Designing a minibinder against a DUF4377 domain-containing protein

The target is a DUF4377 domain-containing protein from Xanthocytophaga.

Target sequence: MKIKIVTIVALALYLCGCKKEEKQPEYGCDSPVLSTVRDVPGVLYYNKANNNISLVTQAGSIFGFYQVCNPEYEQFEQLNYKTQDSIPVLFDGQLKASEPQMSPAVYTYYTITILSISKR

Starting binder: SEDEAEARRLLARLSPEQRARALASFRRMHRFVGLLPPGDDTASFAELFAIARRKDFPFAAFVPPLRYILEHQ

Predicted complex (target, then binder):
Amino acid sequence: MKIKIVTIVALALYLCGCKKEEKQPEYGCDSPVLSTVRDVPGVLYYNKANNNISLVTQAGSIFGFYQVCNPEYEQFEQLNYKTQDSIPVLFDGQLKASEPQMSPAVYTYYTITILSISKR
Amino acid sequence: SEDEAEARRLLARLSPEQRARALASFRRMHRFVGLLPPGDDTASFAELFAIARRKDFPFAAFVPPLRYILEHQ
């Protein structure tokens, strides 16, 4: 009796654990990966207001702004980023769309899942 | 810096309406990267420039939006 009840509960938890099939938001950390970038130079900023991490990149006159999806990734801890105003970094990551901004033609905005990051 | 001087020169050419558009854009960018708290819509240009100096944020980032506004009325 108790074994059968445990089995039913385990199966129900398995079924309840299934995600909604294939529907992803259009932007944000759960949105589709647009592309993967590697060895990108940038600067890391810590967001005290929301306890999160941002990156800024410059390629000539083109500026990119990135909100980090995985701030708990262990390589961030090694940077000691909460005690610094800014950190020059090299990063690899999966680019994702950000919420639409009024000036997309001048600035480029993303969210990003970091795959690798180090101080440069 | 040369970039700060360029940004200030471009700002001086803007109309009050154009300056308001530029300020809103820079506030949004600063909120996005966490240089301003969420919902802060009161920071002045002087305050944004002071943040940039303190955080070593590139003043070059201010130049493209200012040029765009001047060129696309």
């Amino acid at each position: 009796m108790k074994i059968k009840i445990v089995t039913i509960v385990a199966l129900a938890l398995y079924l309840c654990g299934c995600k909604k099939e294939e529907k992803q938001p259009e932007y944000g950390c759960d949105s589709p990966v647009l592309s993967t970038v590697r060895d990108v130079p940038g600067v890391l900023y810590y967001n005290k207001a929301n306890n999160n991490i941002s990156l800024v990149t410059q390629a000539g006159s083109i500026f990119g702004f990135y909100q980090v999806c995985n701030p708990e990734y262990e390589q961030f801890e090694q940077l000691n980023y909460k005690t610094q105003d800014s950190i020059p970094v090299l990063f690899d990551g999966q680019l994702k769309a950000s919420e639409p901004q009024m000036s997309p033609a001048v600035y480029t905005y993303y969210t990003i899942t970091i795959l690798s990051i180090s101080k440069r | 810096s040369e970039d700060e001087a360029e940004a200030r020169r471009l700002l001086a050419r803007l109309s009050p309406e154009q300056r308001a558009r530029a300020l809103a854009s820079f506030r949004r960018m600063h909120r996005f990267v966490g240089l301003l708290p969420p919902g802060d819509d009161t920071a002045s240009f002087a305050e944004l420039f002071a943040i940039a100096r303190r955080k070593d944020f590139p003043f070059a980032a201010f130049v493209p939006p200012l040029r765009y506004i001047l060129e696309h009325q």

All structures and binding changes here are computed from modelled interfaces, not measured.

Trial 1. Binder F32, in helix 2, packs against target F65, Y66, Q67, S98 and Y109. What follows from changing F to L at position 32?

Prediction: Binding is reduced, and the starting design remains the incumbent. Leucine makes backbone hydrogen bonds to target S54 and Q67 but packs only against Y109. This broad site probably needs the ring.

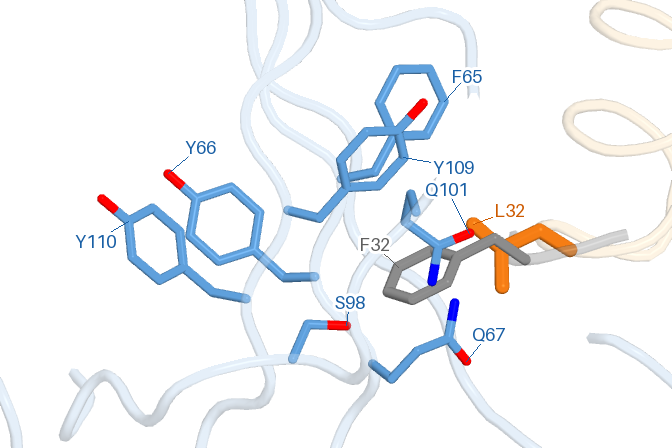
F32L near target F65, Q67 and Y109, with the old side chain gray, the new one orange and target residues blue. Only one of the repeated predictions is pictured each time, with dashes for its possible hydrogen bonds; the text counts only contacts that most of the models share.

Trial 2. In helix 2, binder R28 touches target M102, and binder M29 touches target F65 and Y107. What about R to K at position 28 with M to Y at position 29?

Prediction: The pair greatly diminishes binding. No reliable bound structure emerges, and neither change can be blamed individually.

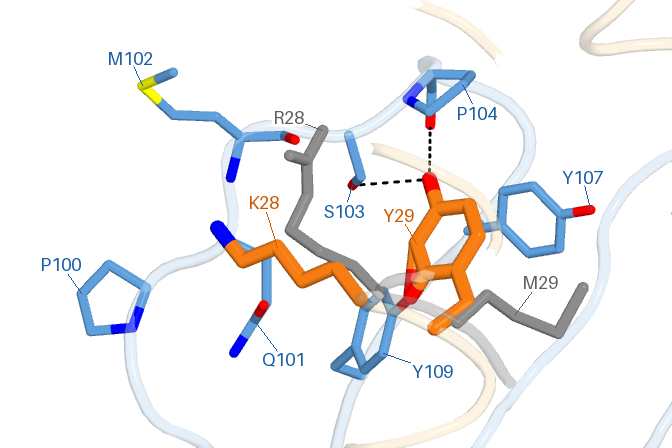
R28K and M29Y near target M102, Y107 and Y109.

Trial 3. Binder loop residue F57 lies against target Y45, V56 and F65, while binder Y68, in helix 4, touches target V106. How does F to L at position 57 fare with Y to F at position 68?

Prediction: Binding is essentially unchanged, and neither is kept. L57 retains target V56 and forms a backbone hydrogen bond to Y45, while F68 adds target P104. These contacts may offset the lost ring packing.

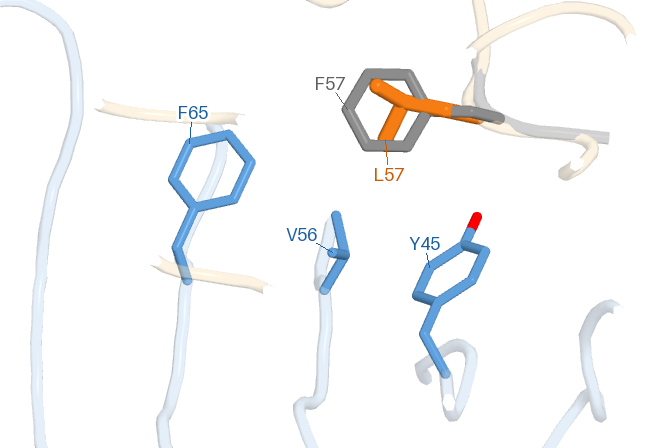
F57L beside target Y45, V56 and F65.

Trial 4. Binder L48, in helix 3, has no consistent target contact, and binder Y68 touches target V106. What comes of L to V at position 48 plus Y to E at position 68?

Prediction: Binding is improved, making this the incumbent. V48 still has no lasting contact, E68 only grazes target P104 and A105, and binder R28 gains a hydrogen bond to target M102's backbone. The benefit may be indirect, and neither change can claim it alone.

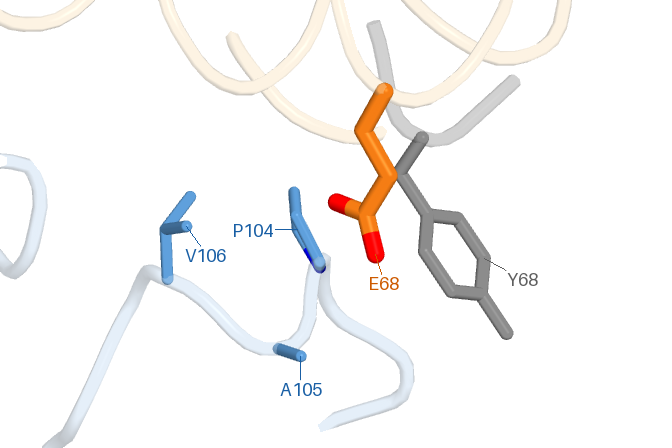
Y68E beside target P104, A105 and V106.

Trial 5. Binder M29 meets target F65 and Y107, and binder P64, in helix 4, meets target S61 and V106. What if we change M to P at position 29 and P to A at position 64?

Prediction: Affinity is expected to fall sharply, and the model finds no convincing complex. Proline lacks the backbone NH a helix needs and may distort helix 2, though A64 could contribute.

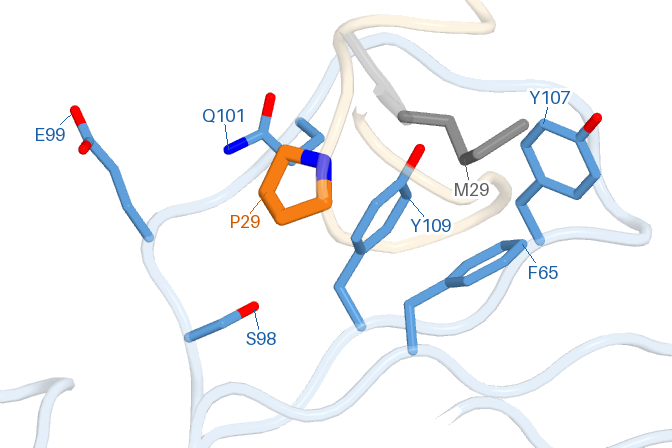
M29P, overlaid on the incumbent's pose, near target F65, Y107 and Y109.

Trial 6. Binder M29 rests on the rings of target F65 and Y107. What does M to F at position 29 do?

Prediction: It is harmful. Phenylalanine keeps both partners and adds target Y109, but binder P65 loses target V106. A rigid ring may fit less easily than flexible methionine.

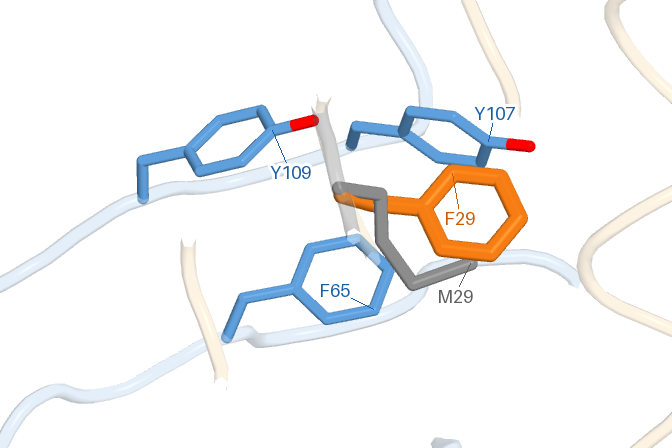
M29F among target F65, Y107 and Y109.

Trial 7. Against the same target rings, F65 and Y107, how does M to L at position 29 compare?

Prediction: Binding is reduced. Leucine also adds target Y109, but binder R28 loses its hold on target M102. Both replacements are hydrophobic, so methionine's slender, unbranched shape probably matters.

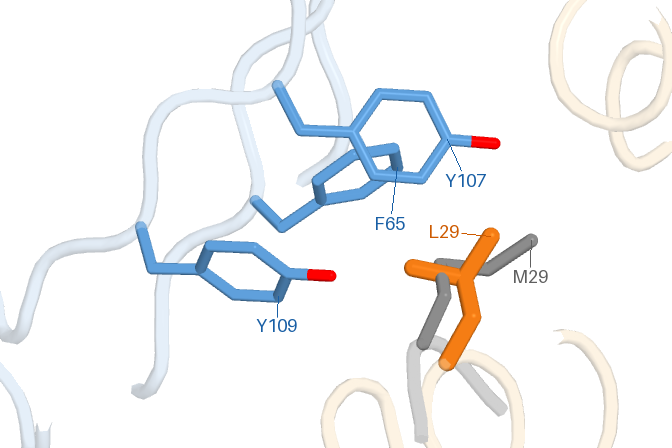
M29L among target F65, Y107 and Y109.

Trial 8. Binder G34, in the loop after helix 2, makes a backbone hydrogen bond to target N47. What is the effect of G to T at position 34?

Prediction: Binding is greatly reduced. The bond disappears, and threonine merely brushes target N50. The loop may need a backbone shape that glycine adopts easily and branched threonine resists.

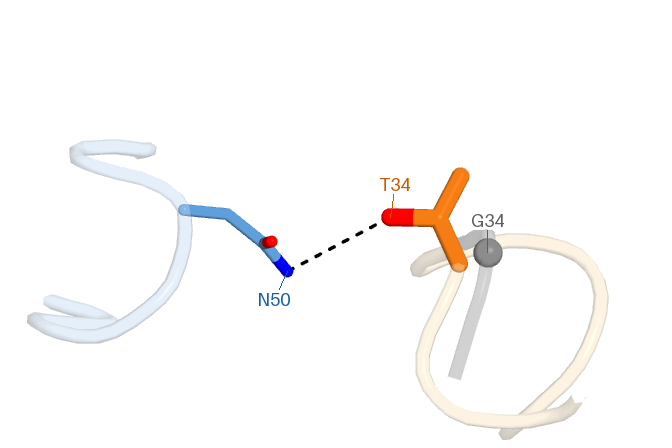
G34T near target N50, with the old binder overlaid on the new pose.

Trial 9. Binder F32 spans target F65, Y66, Q67, S98 and Y109. What happens with F to A at position 32?

Prediction: This strongly diminishes binding. Alanine packs only against target Y109, and the backbone hydrogen bond to Q67 gives way to one with S54. As with leucine, the smaller side chain probably leaves the site underfilled.

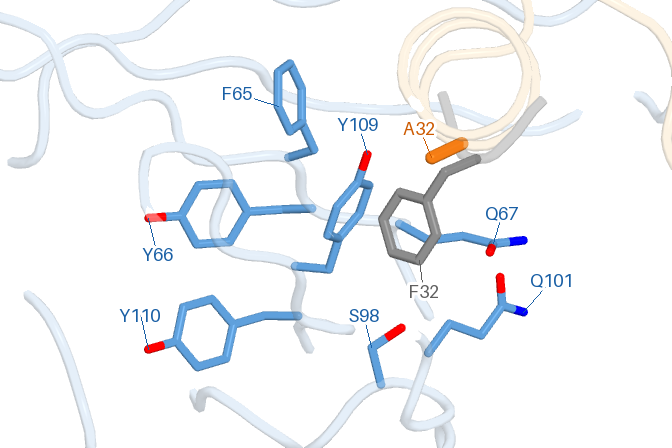
F32A near target F65, Q67 and Y109.

Trial 10. Binder R54, in helix 3, only skims target D85. Does R to N at position 54 matter?

Prediction: It is harmless, but is not kept. Asparagine skims target D85 too, suggesting that positive charge here contributes little.

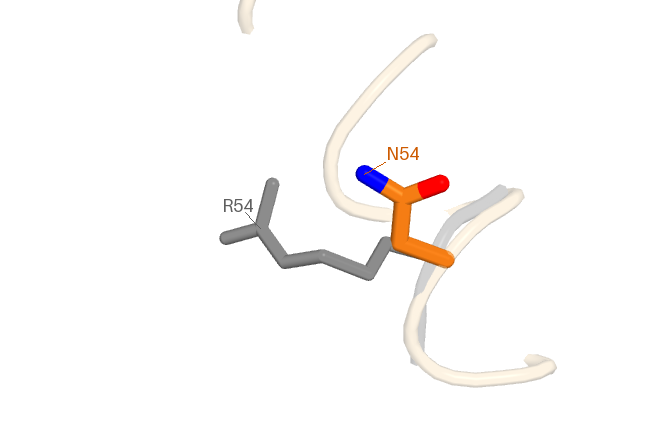
R54N, with no target residue near enough to draw.

Trial 11. Binder G34 bonds through its backbone to target N47, and binder F57 contacts target Y45, V56 and F65. What about G to R at position 34 with F to L at position 57?

Prediction: The pair is very harmful, yielding no dependable docked structure. L57 was tolerated in trial 3 and replacing G34 was costly in trial 8, so arginine is the likelier cause, though it is not tested alone.

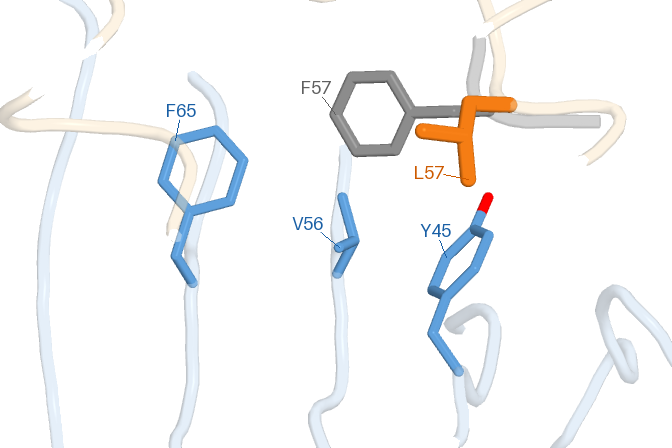
F57L, overlaid on the incumbent's pose, beside target Y45, V56 and F65.

Trial 12. Binder F57 sits against target Y45, V56 and F65. How does Y do in a change from F to Y at position 57?

Prediction: Binding is greatly reduced. Tyrosine keeps the same partners, and although binder P65 loses target V106, the contacts hardly explain so large a drop. The hydroxyl may be poorly accommodated in this hydrophobic patch.

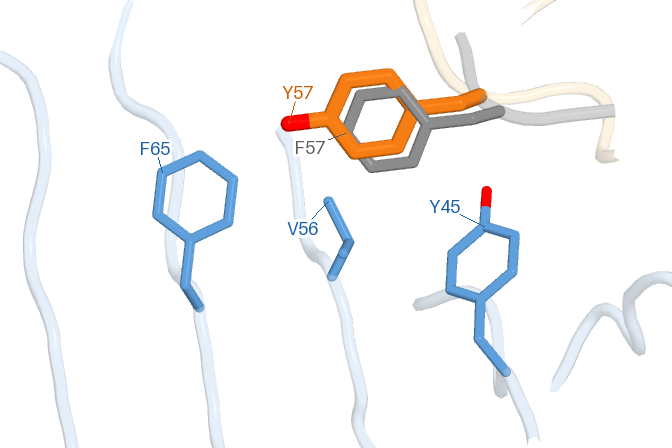
F57Y beside target Y45, V56 and F65.

Trial 13. Binder K55, in helix 3, leans on target Y45, and binder P65, in helix 4, on target P104, V106 and Y107. What follows from K to H at position 55 and P to R at position 65?

Prediction: Together they diminish binding. H55 keeps target Y45, while R65 loses target V106 but gains a backbone hydrogen bond to Y107. Binder R28 and F57 also lose some packing, which may account for the cost.

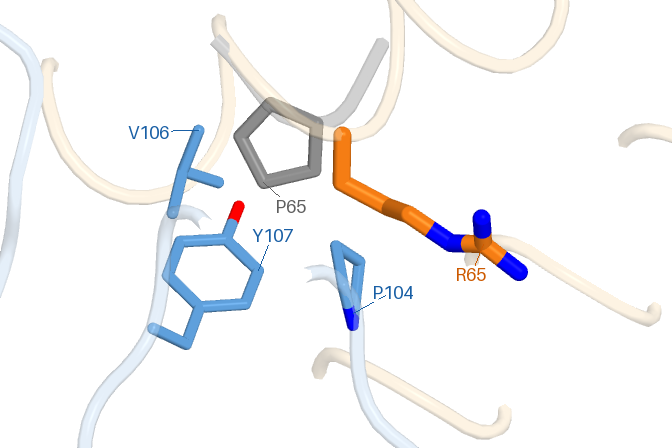
P65R beside target P104, V106 and Y107.

Trial 14. Binder K55 packs against target Y45. What does K to R at position 55 bring?

Prediction: It is expected to enhance affinity, and this becomes the incumbent. Arginine keeps target Y45, packs against D85 and hydrogen-bonds to the backbones of Y46 and D85. Its broad guanidinium group can probably bridge backbone oxygens that lysine cannot.

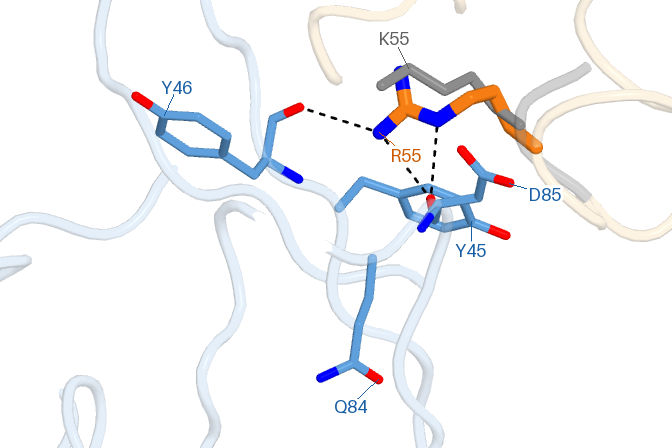
R replacing K55 near target Y45, Y46 and D85.

Trial 15. Binder A5, in helix 1, has no regular target partner, while binder P65 touches target P104, V106 and Y107. What of A to R at position 5 with P to R at position 65?

Prediction: Binding is unchanged, and the incumbent stays. R5 makes no lasting contact, and R65 retains target P104 and Y107. This points toward H55 as trial 13's problem, though the backgrounds differ.

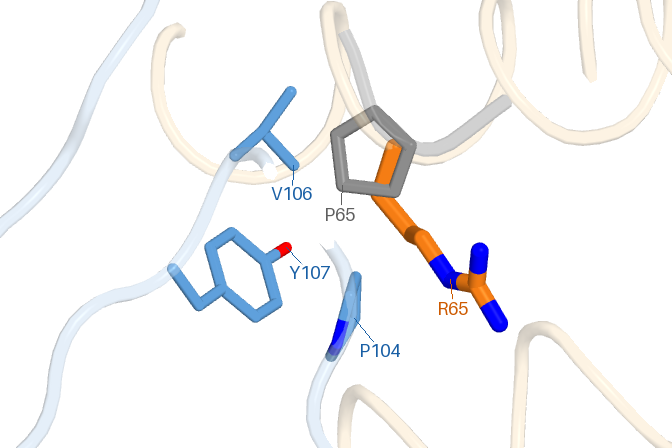
P65R near target P104, V106 and Y107.

Trial 16. Binder R28 packs against target M102 and hydrogen-bonds to its backbone, while binder G34 now lightly touches target N47 and S54. What comes of R to F at position 28 and G to S at position 34?

Prediction: Binding is sharply reduced. F28 trades target M102 for Q101 and Y109, and S34 hydrogen-bonds to target N47. Losing either arginine's hydrogen bond or glycine's flexibility could be responsible.

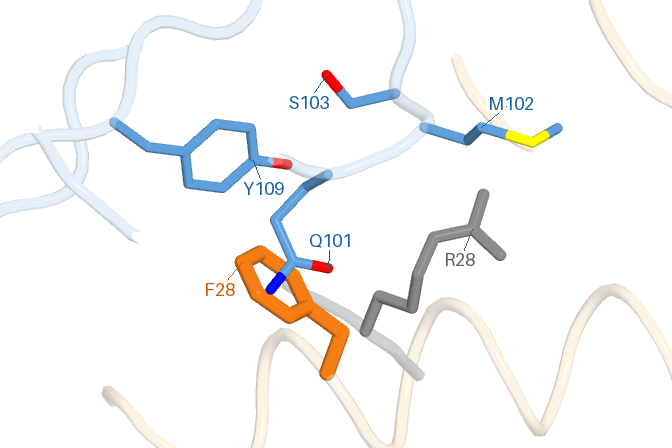
R28F near target Q101, M102 and Y109.

Trial 17. Binder P64 touches target S61 and V106, and binder P65 touches target P104, V106 and Y107. How do P to L at position 64 and P to E at position 65 fare?

Prediction: The pair is harmless, but is not carried forward. L64 adds target F63, while E65 loses target V106 and hydrogen-bonds to Y107. Binder S25 and F26 lose contacts, so gains and losses may cancel.

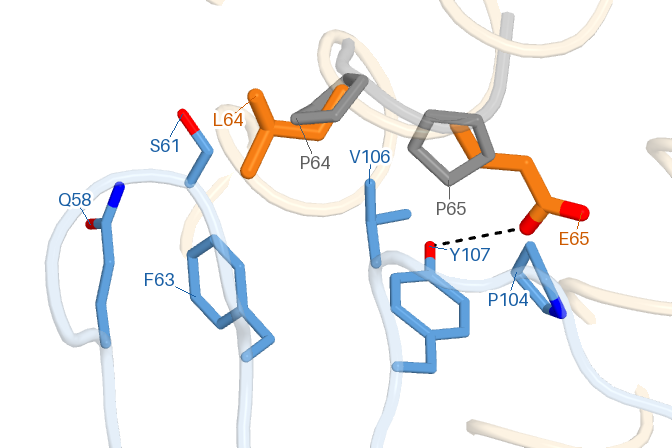
P64L and P65E near target S61, F63, V106 and Y107.

Trial 18. Binder loop residue D56 makes a backbone hydrogen bond to target Y45. What does D to Q at position 56 do?

Prediction: Binding is about the same, and D56 stays. Glutamine preserves that bond and adds one to target S86. The backbone probably matters more here than the side chain.

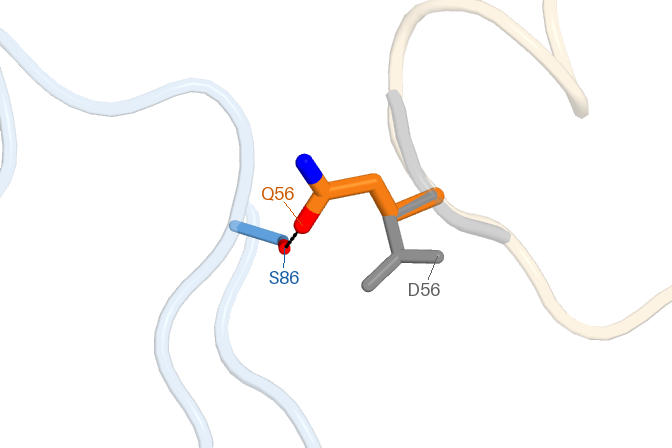
D56Q beside target S86.

Trial 19. Binder A60, in helix 4, makes glancing contact with target Q58 and F63. What results from A to M at position 60?

Prediction: It greatly diminishes binding. Methionine packs against target S61 and F63, but binder S25, F26 and R28 lose packing against target P104, Y107 and M102, respectively. The added bulk may tilt helix 2 away.

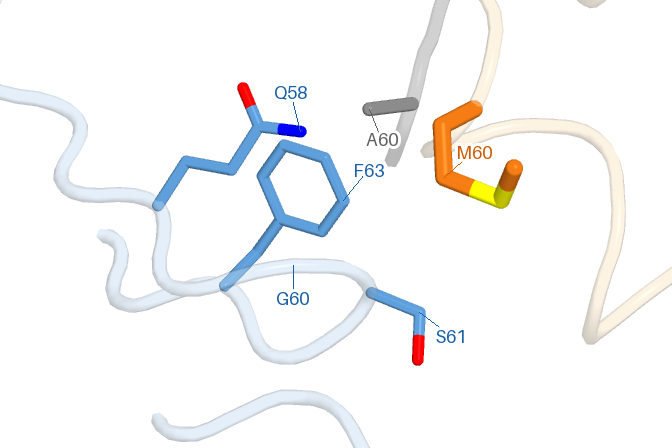
A60M near target Q58, S61 and F63.

The best design is trial 14's, carrying L to V at position 48, K to R at position 55 and Y to E at position 68. Its predicted binding is far better than the starting design's, and its interface is modelled with confidence.

Final binder: SEDEAEARRLLARLSPEQRARALASFRRMHRFVGLLPPGDDTASFAEVFAIARRRDFPFAAFVPPLREILEHQ

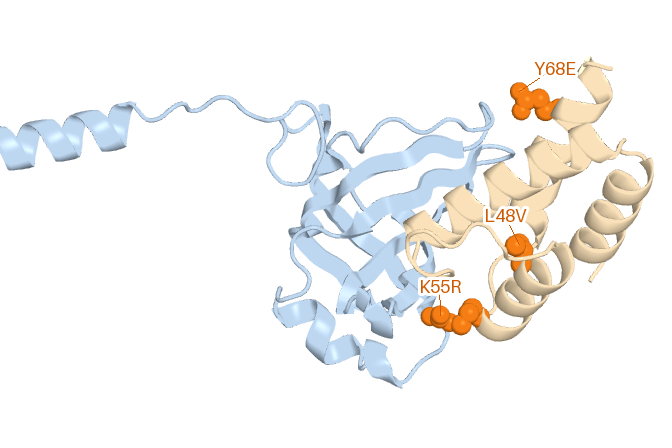
The final complex, with the target pale blue, the binder pale orange and the changed side chains as orange spheres.

The predictions favor a binder that covers the target's aromatic surface with well-fitted hydrophobic side chains: phenylalanine at 32 over target F65 and Y109, methionine at 29 against target F65 and Y107, and phenylalanine, or possibly leucine, at 57 against target Y45 and V56. They also favor arginine at 55 to reach the backbones of target Y46 and D85. Arginine at 28, bonding to target M102, seems worth keeping, though it is never changed alone.

Binder positions 54, 56, 64 and 65 appear more tolerant, and 68 needs no ring. The predictions argue against shrinking F32, replacing M29 or G34, adding a hydroxyl at 57 and adding bulk at 60, even when the new residue gains contacts.